# Mutating a minibinder against a Bacillaceae DUF3916 protein

The target, a DUF3916 domain-containing protein from Bacillaceae, possibly represented by a single domain: MNLLILPKGITGFVDNMEEKIDGQLFKKNCFDVMREVKGEVLKWEGPLYPYNYFKVHIRLKGELFYILLNEYYPYLAFVNKWEENVIEFTDLPALTKGFTEYYSILTKKELDLPFSNKGHDLEKVELKQAAYWQPRSIGEVIFNCWD

The starting minibinder, 94 residues long: SDEEARRRFEALREIYRPFKKPLKQEIRKLAAGEEPLRSREEIEELIRRTREVVRRLRRRARRGGFPRELRRLLYAMADVLERLADYLDRLINQ

Co-folded model of the target and the binder:
């Protein structure tokens, strides 16, 4: 059994995290990868309150997708439908090679696994938020807009 | 003072928080094709009250004398609530 263990602070609710993802490097990497695969970056957004992730809107072979990257950990996901509280994760093999050097790419299968309050390295404050918001999946914890 | 501004900000955040969770709960149900938790009339009232909170947050952000950082957060809270209300409105009218 291959379990993803969520690390301390991934939710965005731990104050004074020592490190954050380098957003400018991520932006550069997004444009470089999209150029290589002949896609387009439509919009790049850094993490804005209350989101704990970067969100990049892209076009690839005439279809629209998003790339999400957690603010604190290099956990990257592909999305085919993003709405305020509904994220549909997908896999984009064409983009995997370009991003895997820098980021840990999470699959739809991993992201859709049920979330449990047990077995993770989350802080007490993070577990309290999870109890309130009741995320159903690992992906909803890694990429959230809690407050 | 900075302490007073933070206290006033926190009071507004307490107005914001109770609306966010019910909106998200109903959106999750309807987006998945499931029965909503509330009746149509209750959801319509939730939307109307949410839009009132949005107007109040924006008015207070504009007129409340908040430091720039807190003012930006108030606008962000209003924007999130507005998007949630608008999305829920679309879902119940499909």
């Amino acid at each position: 059994m291959n379990l993803l263990i969520l690390p301390k602070g991934i939710t965005g609710f731990v104050d004074n995290m020592e490190e954050k993802i380098d957003g400018q490097l991520f932006k550069k990497n997004c444009f470089d990868v999209m150029r290589e695969v002949k896609g387009e970056v439509l919009k790049w957004e850094g993490p804005l309150y209350p989101y704990n992730y970067f969100k990049v809107h892209i076009r690839l072979k005439g279809e629209l997708f998003y790339i999400l990257l957690n603010e604190y950990y290099p956990y990257l996901a592909f999305v085919n439908k993003w709405e305020e509280n509904v994220i549909e994760f997908t896999d984009l093999p064409a983009l995997t090679k370009g991003f895997t050097e820098y980021y840990s790419i999470l699959t739809k299968k991993e992201l859709d696994l049920p979330f449990s309050n047990k077995g993770h390295d989350l802080e007490k404050v993070e577990l309290k938020q999870a109890a309130y918001w009741q995320p159903r999946s690992i992906g909803e914890v890694i990429f959230n807009c809690w407050d | 003072s900075d302490e007073e501004a933070r206290r006033r900000f926190e009071a507004l955040r307490e107005i914001y928080r109770p609306f966010k969770k019910p909106l998200k709960q109903e959106i999750r149900k309807l987006a998945a094709g499931e029965e909503p938790l509330r009746s149509r009339e209750e959801i319509e009232e939730l939307i109307r009250r949410t839009r009132e909170v949005v107007r109040r947050l924006r008015r207070r952000a504009r007129r409340g004398g908040f430091p720039r950082e807190l003012r930006r957060l108030l606008y962000a809270m209003a924007d999130v609530l507005e998007r949630l209300a608008d999305y829920l409105d679309r879902l119940i009218n499909q």

The site consisted mostly of target loops, with some helix and strand, and it mixed aromatic side chains with charged ones. In the starting model, the binder's helix 1 lay against target N85, Y132, W133 and R136 and formed salt bridges to E140 and D147. Its helix 3 covered target Y49 and P50 and the acidic pair E83 and E84.

All structures and binding effects here were computed, and none was measured in an experiment. Each mutant was built from and compared with the parent sequence, meaning the best design up to that point.

## R28K+M77E

Binder R28, in helix 1, formed a salt bridge with target E140, hydrogen-bonded to the backbone of Q134 and lay against R136 despite their shared positive charge. Binder M77, in helix 3, rested on target Y49.

R28K+M77E was flagged as probably binding more loosely than the parent sequence, and was dropped. The mutant could not be placed reliably on the target, so its contacts offered no explanation, and neither mutation could be blamed alone.

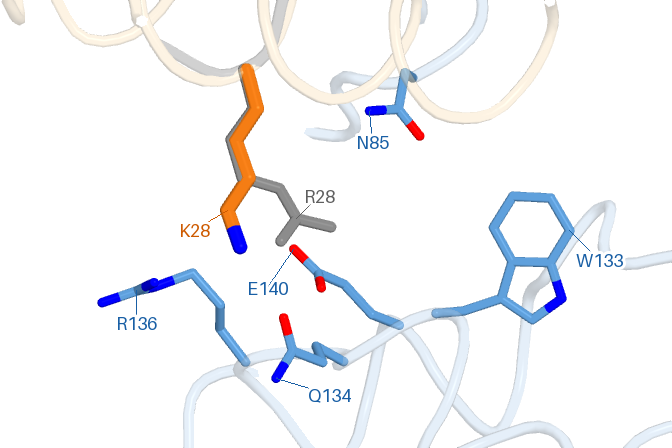
R28K, with the mutant overlaid on the parent's pose, showing the old side chain in gray, the new one in orange, and target N85, W133, Q134, R136 and E140 in blue. Only one of the repeated predictions is pictured each time, with dashes for its possible hydrogen bonds; the discussion ignores those that don't recur across predictions.

## K24M

Binder K24, in helix 1, leaned against target N85 and W133, and its backbone hydrogen-bonded to N85.

The K24M mutant was predicted to be far better able to bind the target, and it became the parent sequence. M24 kept the same contacts. Elsewhere, binder Y16 and K20 engaged target D147 as binder R13 lost its salt bridge there, and binder E34 paired with target R136. Methionine probably suited the spot because it offers a long, flexible side chain without bringing a charge into a packed surface.

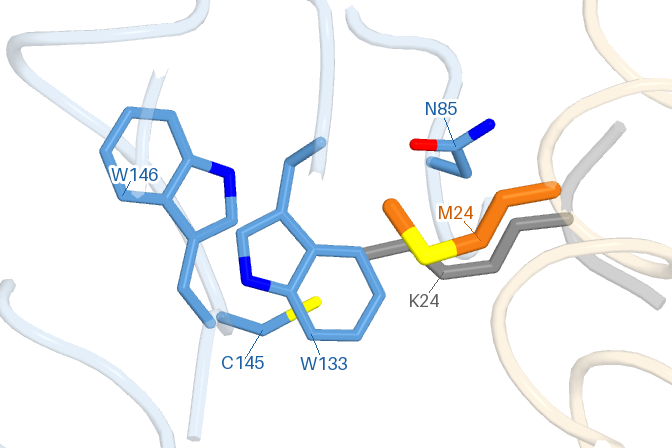
K24M beside target N85, W133, C145 and W146.

## R28W

Binder R28 now hydrogen-bonded to the backbones of target W133 and Q134, while still contacting R136 and E140.

Here R28W sharply lowered predicted binding and was discarded. The tryptophan only grazed target R136. The hydrogen bond from binder M24 to target N85 disappeared, as did the salt bridge from binder E34 to target R136. A bulky, neutral ring apparently could not replace arginine's charge and spread of hydrogen-bond donors.

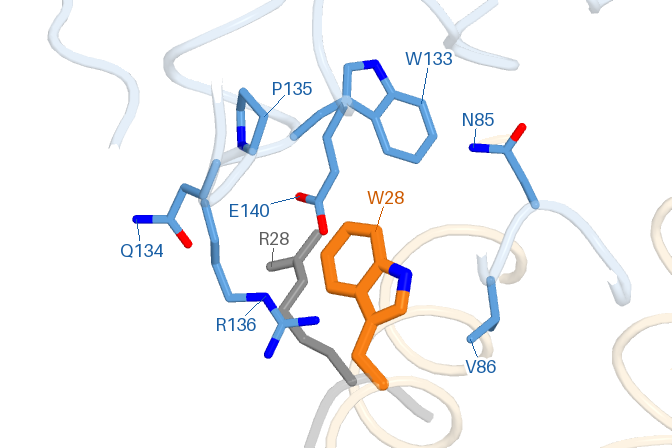
R28W among target N85, W133, Q134, R136 and E140.

## V80Y

Binder V80, in helix 3, sat against target P50 and Y51.

For V80Y, the computed result was that binding held about level, so the parent sequence stayed. Y80 also reached target Y49, and binder Y16 gained a hydrogen bond to that residue. However, binder R17, R83 and Y87 lost contacts with target D147, Y51 and V86, respectively. The gains and losses may have cancelled.

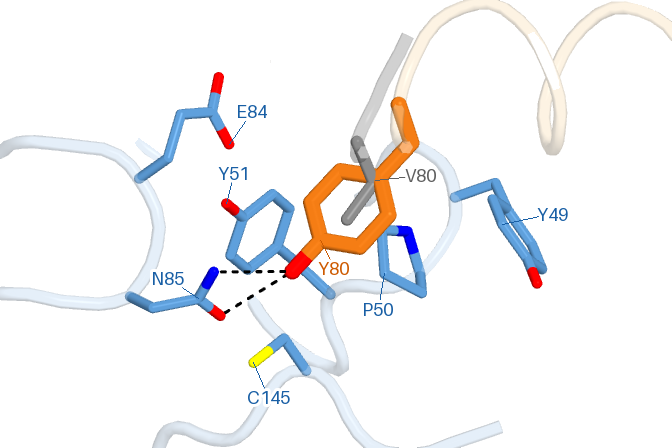
V80Y with target Y49, P50 and Y51.

## L84F+Y87F

In helix 3, binder L84 touched target E84, and binder Y87 lay on target E83 and V86.

With L84F+Y87F, the binder was expected to bind more readily, and both mutations were carried forward. F84 contacted target E84 and N85, while F87 contacted target E83 and E84. Binder R17 gained a hydrogen bond to target Q129, although some contacts with target Y49 and Y51 lapsed. The larger side chain at position 84 may have filled space better, but neither mutation was tested alone.

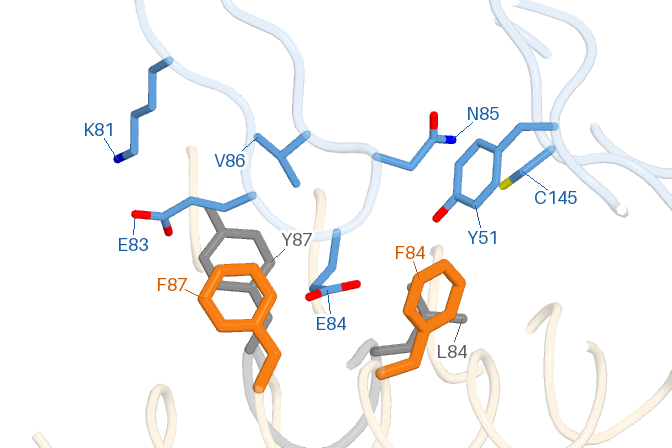
L84F+Y87F with target E83, E84, N85 and V86.

## K21H+F84Y

Binder K21, in helix 1, lay along target Y132 and hydrogen-bonded to its backbone. Binder F84 rested on target E84 and N85.

Once K21H+F84Y was introduced, the modelled interaction weakened greatly, and the pair was dropped. H21 kept the lysine's contacts and added target W133, whereas Y84 lost target N85. Binder R17 and R28 also stopped packing against target Y132 and R136, respectively. The added hydroxyl may have fitted poorly, but these modest changes did not clearly explain so large a loss.

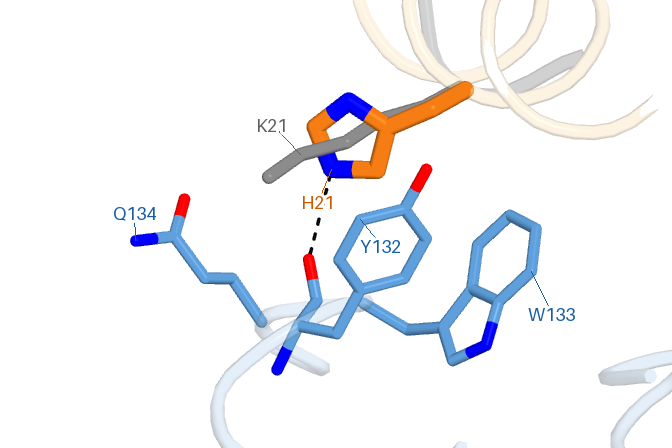
K21H beside target Y132, W133 and Q134.

## F87N

Binder F87 lay across target E83 and E84.

F87N was flagged as probably binding far more loosely than the parent sequence, and was not kept. The asparagine scarcely reached either glutamate, although binder F84 gained contact with target C145. This single mutation suggested that position 87 needed a broad packing surface. Even glutamates have nonpolar methylene groups on which a ring can rest.

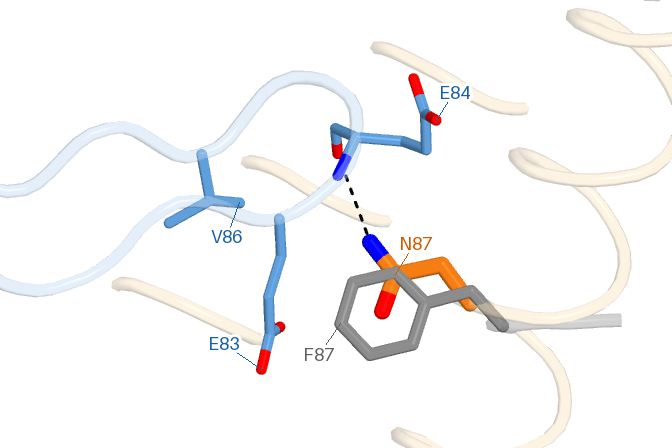
F87N with target E83, E84 and V86.

## A31S+M77Q

Binder A31, in helix 1, touched target V86, and binder M77 rested on target Y49.

The A31S+M77Q mutant was predicted to be better able to bind, and it became the parent sequence. S31 stayed against target V86, while Q77 kept the packing against target Y49 and added a hydrogen bond to it. Glutamine has roughly methionine's reach with a polar tip, which plausibly helped, though the serine may also have contributed.

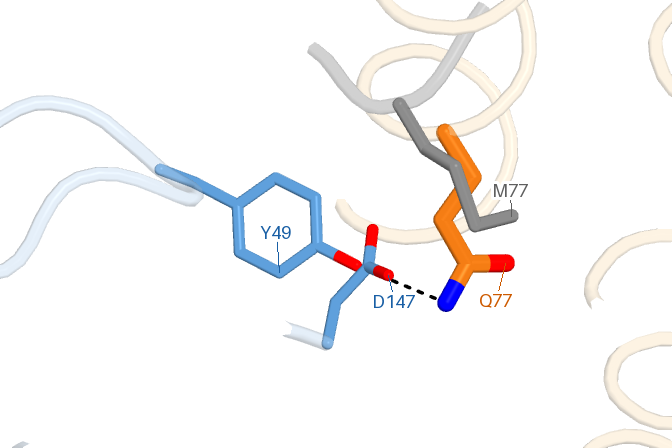
M77Q with target Y49 and D147.

## I27T+K29A

In helix 1, binder I27 only brushed target N85 and V86, and binder K29 sat near the similarly charged target R136.

Here I27T+K29A raised computed binding, and both mutations were kept. T27 hydrogen-bonded to target N85, while A29 made no lasting contact. Binder F84 gained target C145, but binder Q77 left target Y49 and binder F87 left target E84. The benefit could have come from the new hydrogen bond, from reduced charge repulsion, or from both.

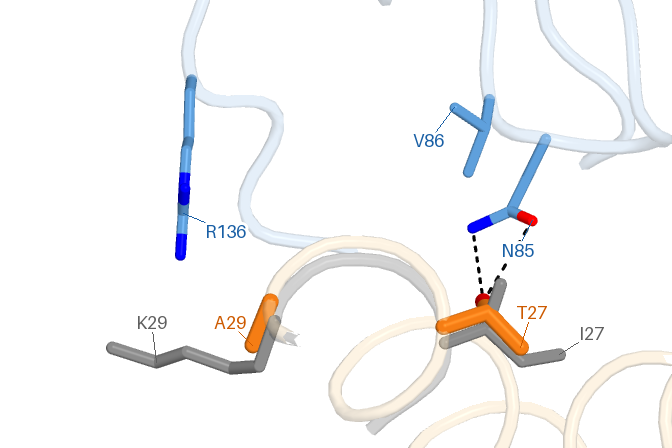
I27T+K29A with target N85, V86 and R136.

## M24T+R28T

Binder M24 nestled against target N85, W133 and C145, with its backbone bonded to N85. Binder R28 engaged target Q134, R136 and E140.

For M24T+R28T, the prediction was that binding worsened greatly, and the parent sequence stayed. Neither threonine held a stable contact with the target. These short, branched side chains probably lacked the necessary reach, although their effects could not be separated.

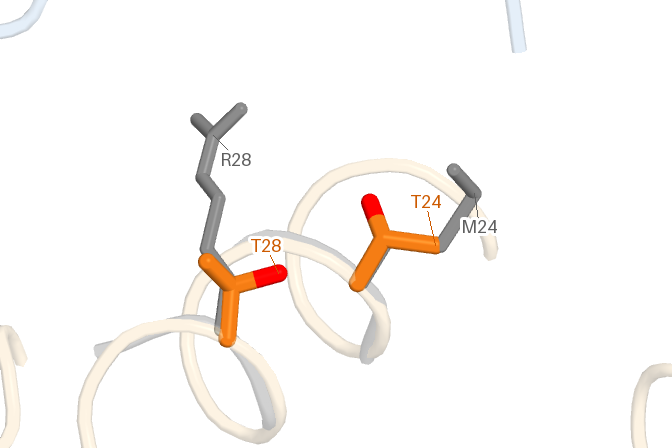
M24T+R28T, with the parent binder overlaid on the mutant's pose.

## E34G

Binder E34, in a loop, formed a salt bridge with target R136.

With E34G, the binder was expected to bind about as before, and the mutation was not adopted. Glycine made no persistent contact, so the salt bridge seemed to contribute little overall. Ion pairs on flexible loops often add little because water competes for both charges.

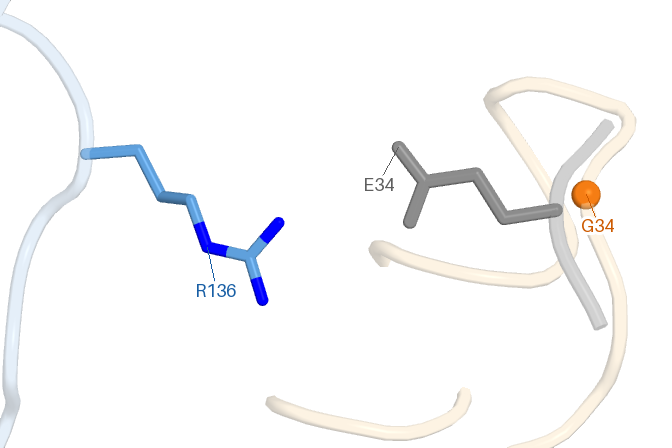
E34G with target R136.

## K20G+R28K

Binder K20, in helix 1, lay on target W133 and hydrogen-bonded to the backbone of C145. Binder R28 contacted target Q134, R136 and E140.

Once K20G+R28K was introduced, the modelled interaction weakened greatly, and the pair was discarded. G20 hardly reached target W133. K28 kept the salt bridge to target E140 but lost the bond to Q134, and binder R17 lost contacts with target Q129 and Y132. Glycine removes packing surface and can destabilize a helix, while lysine lacks arginine's hydrogen-bonding geometry. Either could have mattered.

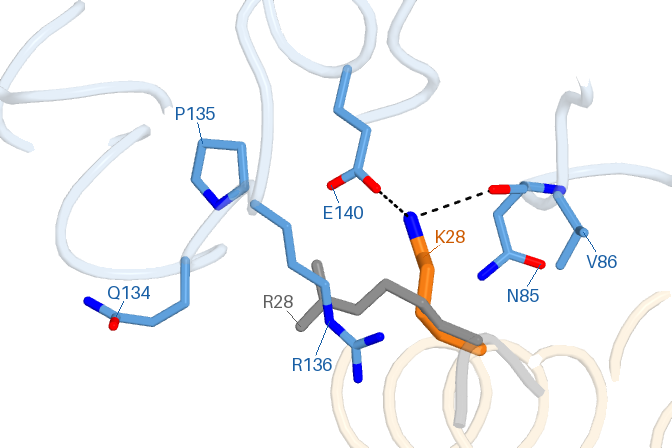
R28K among target Q134, P135, R136 and E140.

## K21D+F84T

Binder K21 bonded to the backbone of target Y132 and lay against Y132 and W133. Binder F84 touched target E84, N85 and C145.

K21D+F84T was flagged as probably binding far more loosely than the parent sequence, and was dropped. No dependable bound arrangement emerged, leaving no new contacts to interpret. Shortening both side chains and reversing a charge may have removed support from both helices.

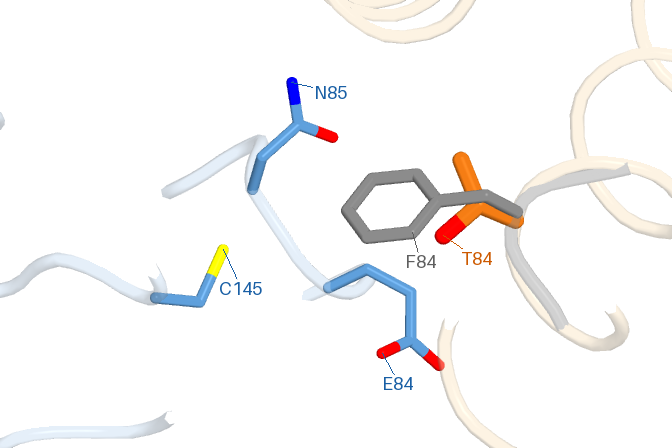
F84T, with the mutant overlaid on the parent's pose, beside target E84, N85 and C145.

## R28N+F87Y

Binder R28 reached target Q134, R136 and E140, while binder F87 rested on target E83 and V86.

The R28N+F87Y mutant was predicted to be less able to bind, and was not kept. Y87 preserved the ring's contacts, but N28 traded the arginine's network for a hydrogen bond to target N85. Position 28 was therefore the likelier cause, though this mutant did not isolate it.

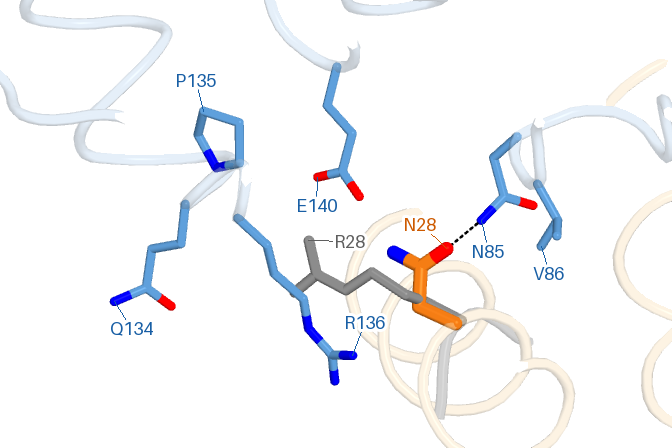
R28N with target N85, Q134, R136 and E140.

## T27V+R28Q

Binder T27 hydrogen-bonded to target N85, and binder R28 again engaged target Q134, R136 and E140.

Here T27V+R28Q sharply lowered predicted binding, and the parent sequence stayed. The binder shifted on the target, neither new residue kept a stable contact, and binder M24 lost target C145. Removing the threonine's hydroxyl and the arginine's charged group together probably loosened this stretch of helix 1.

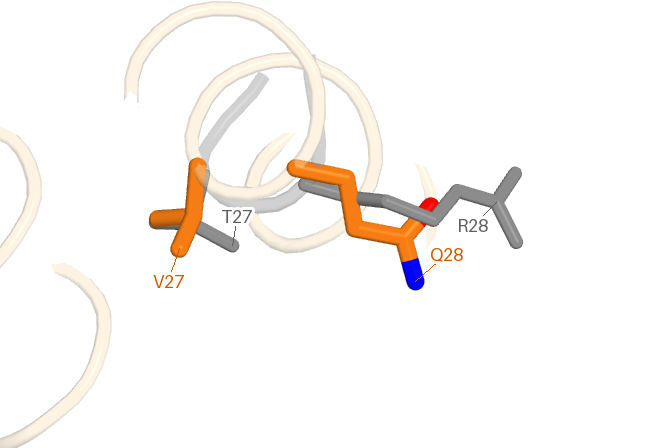
T27V+R28Q, with the parent binder overlaid on the mutant's pose.

## The final design: K24M+I27T+K29A+A31S+M77Q+L84F+Y87F

The best design overall was the parent sequence established by I27T+K29A. It was predicted to bind far better than the starting design, and its interface was modelled with confidence.

Its sequence: SDEEARRRFEALREIYRPFKKPLMQETRALSAGEEPLRSREEIEELIRRTREVVRRLRRRARRGGFPRELRRLLYAQADVLERFADFLDRLINQ

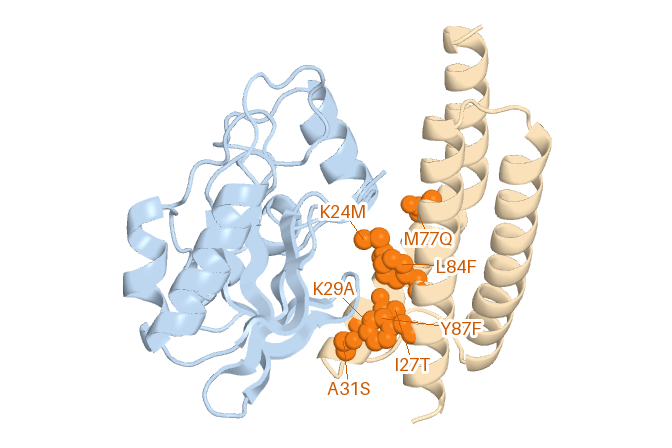
The whole final complex, with the target in pale blue, the binder in pale orange and the side chains that differ from the start as orange spheres.

## What this target wanted from a binder

On binder helix 1, the predictions favored methionine at 24 against target N85, W133 and C145, the clearest gain from a single mutation. They also favored arginine at 28, reaching target E140 and the Q134 backbone. Paired mutations gave less direct support for long lysines at binder positions 20 and 21, beside target Y132 and W133, and for threonine at 27 and a neutral residue at 29.

On binder helix 3, they favored phenylalanine at 84 and an aromatic ring at 87, together covering target E83 through V86. Glutamine at 77 was favored in combination with serine at 31, and it ended up bonded to target D147. Binder R83 and R90 formed salt bridges with target E84 and E83, respectively, but were never varied. Extra bulk at binder position 80 and the salt bridge from position 34 made little predicted difference.

The predictions argued against short side chains at binder positions 20, 21, 24, 84 and 87, although only 87 was tested alone in this way. Most consistently, they argued against replacing binder R28, since every mutant that lost it was predicted to bind less well.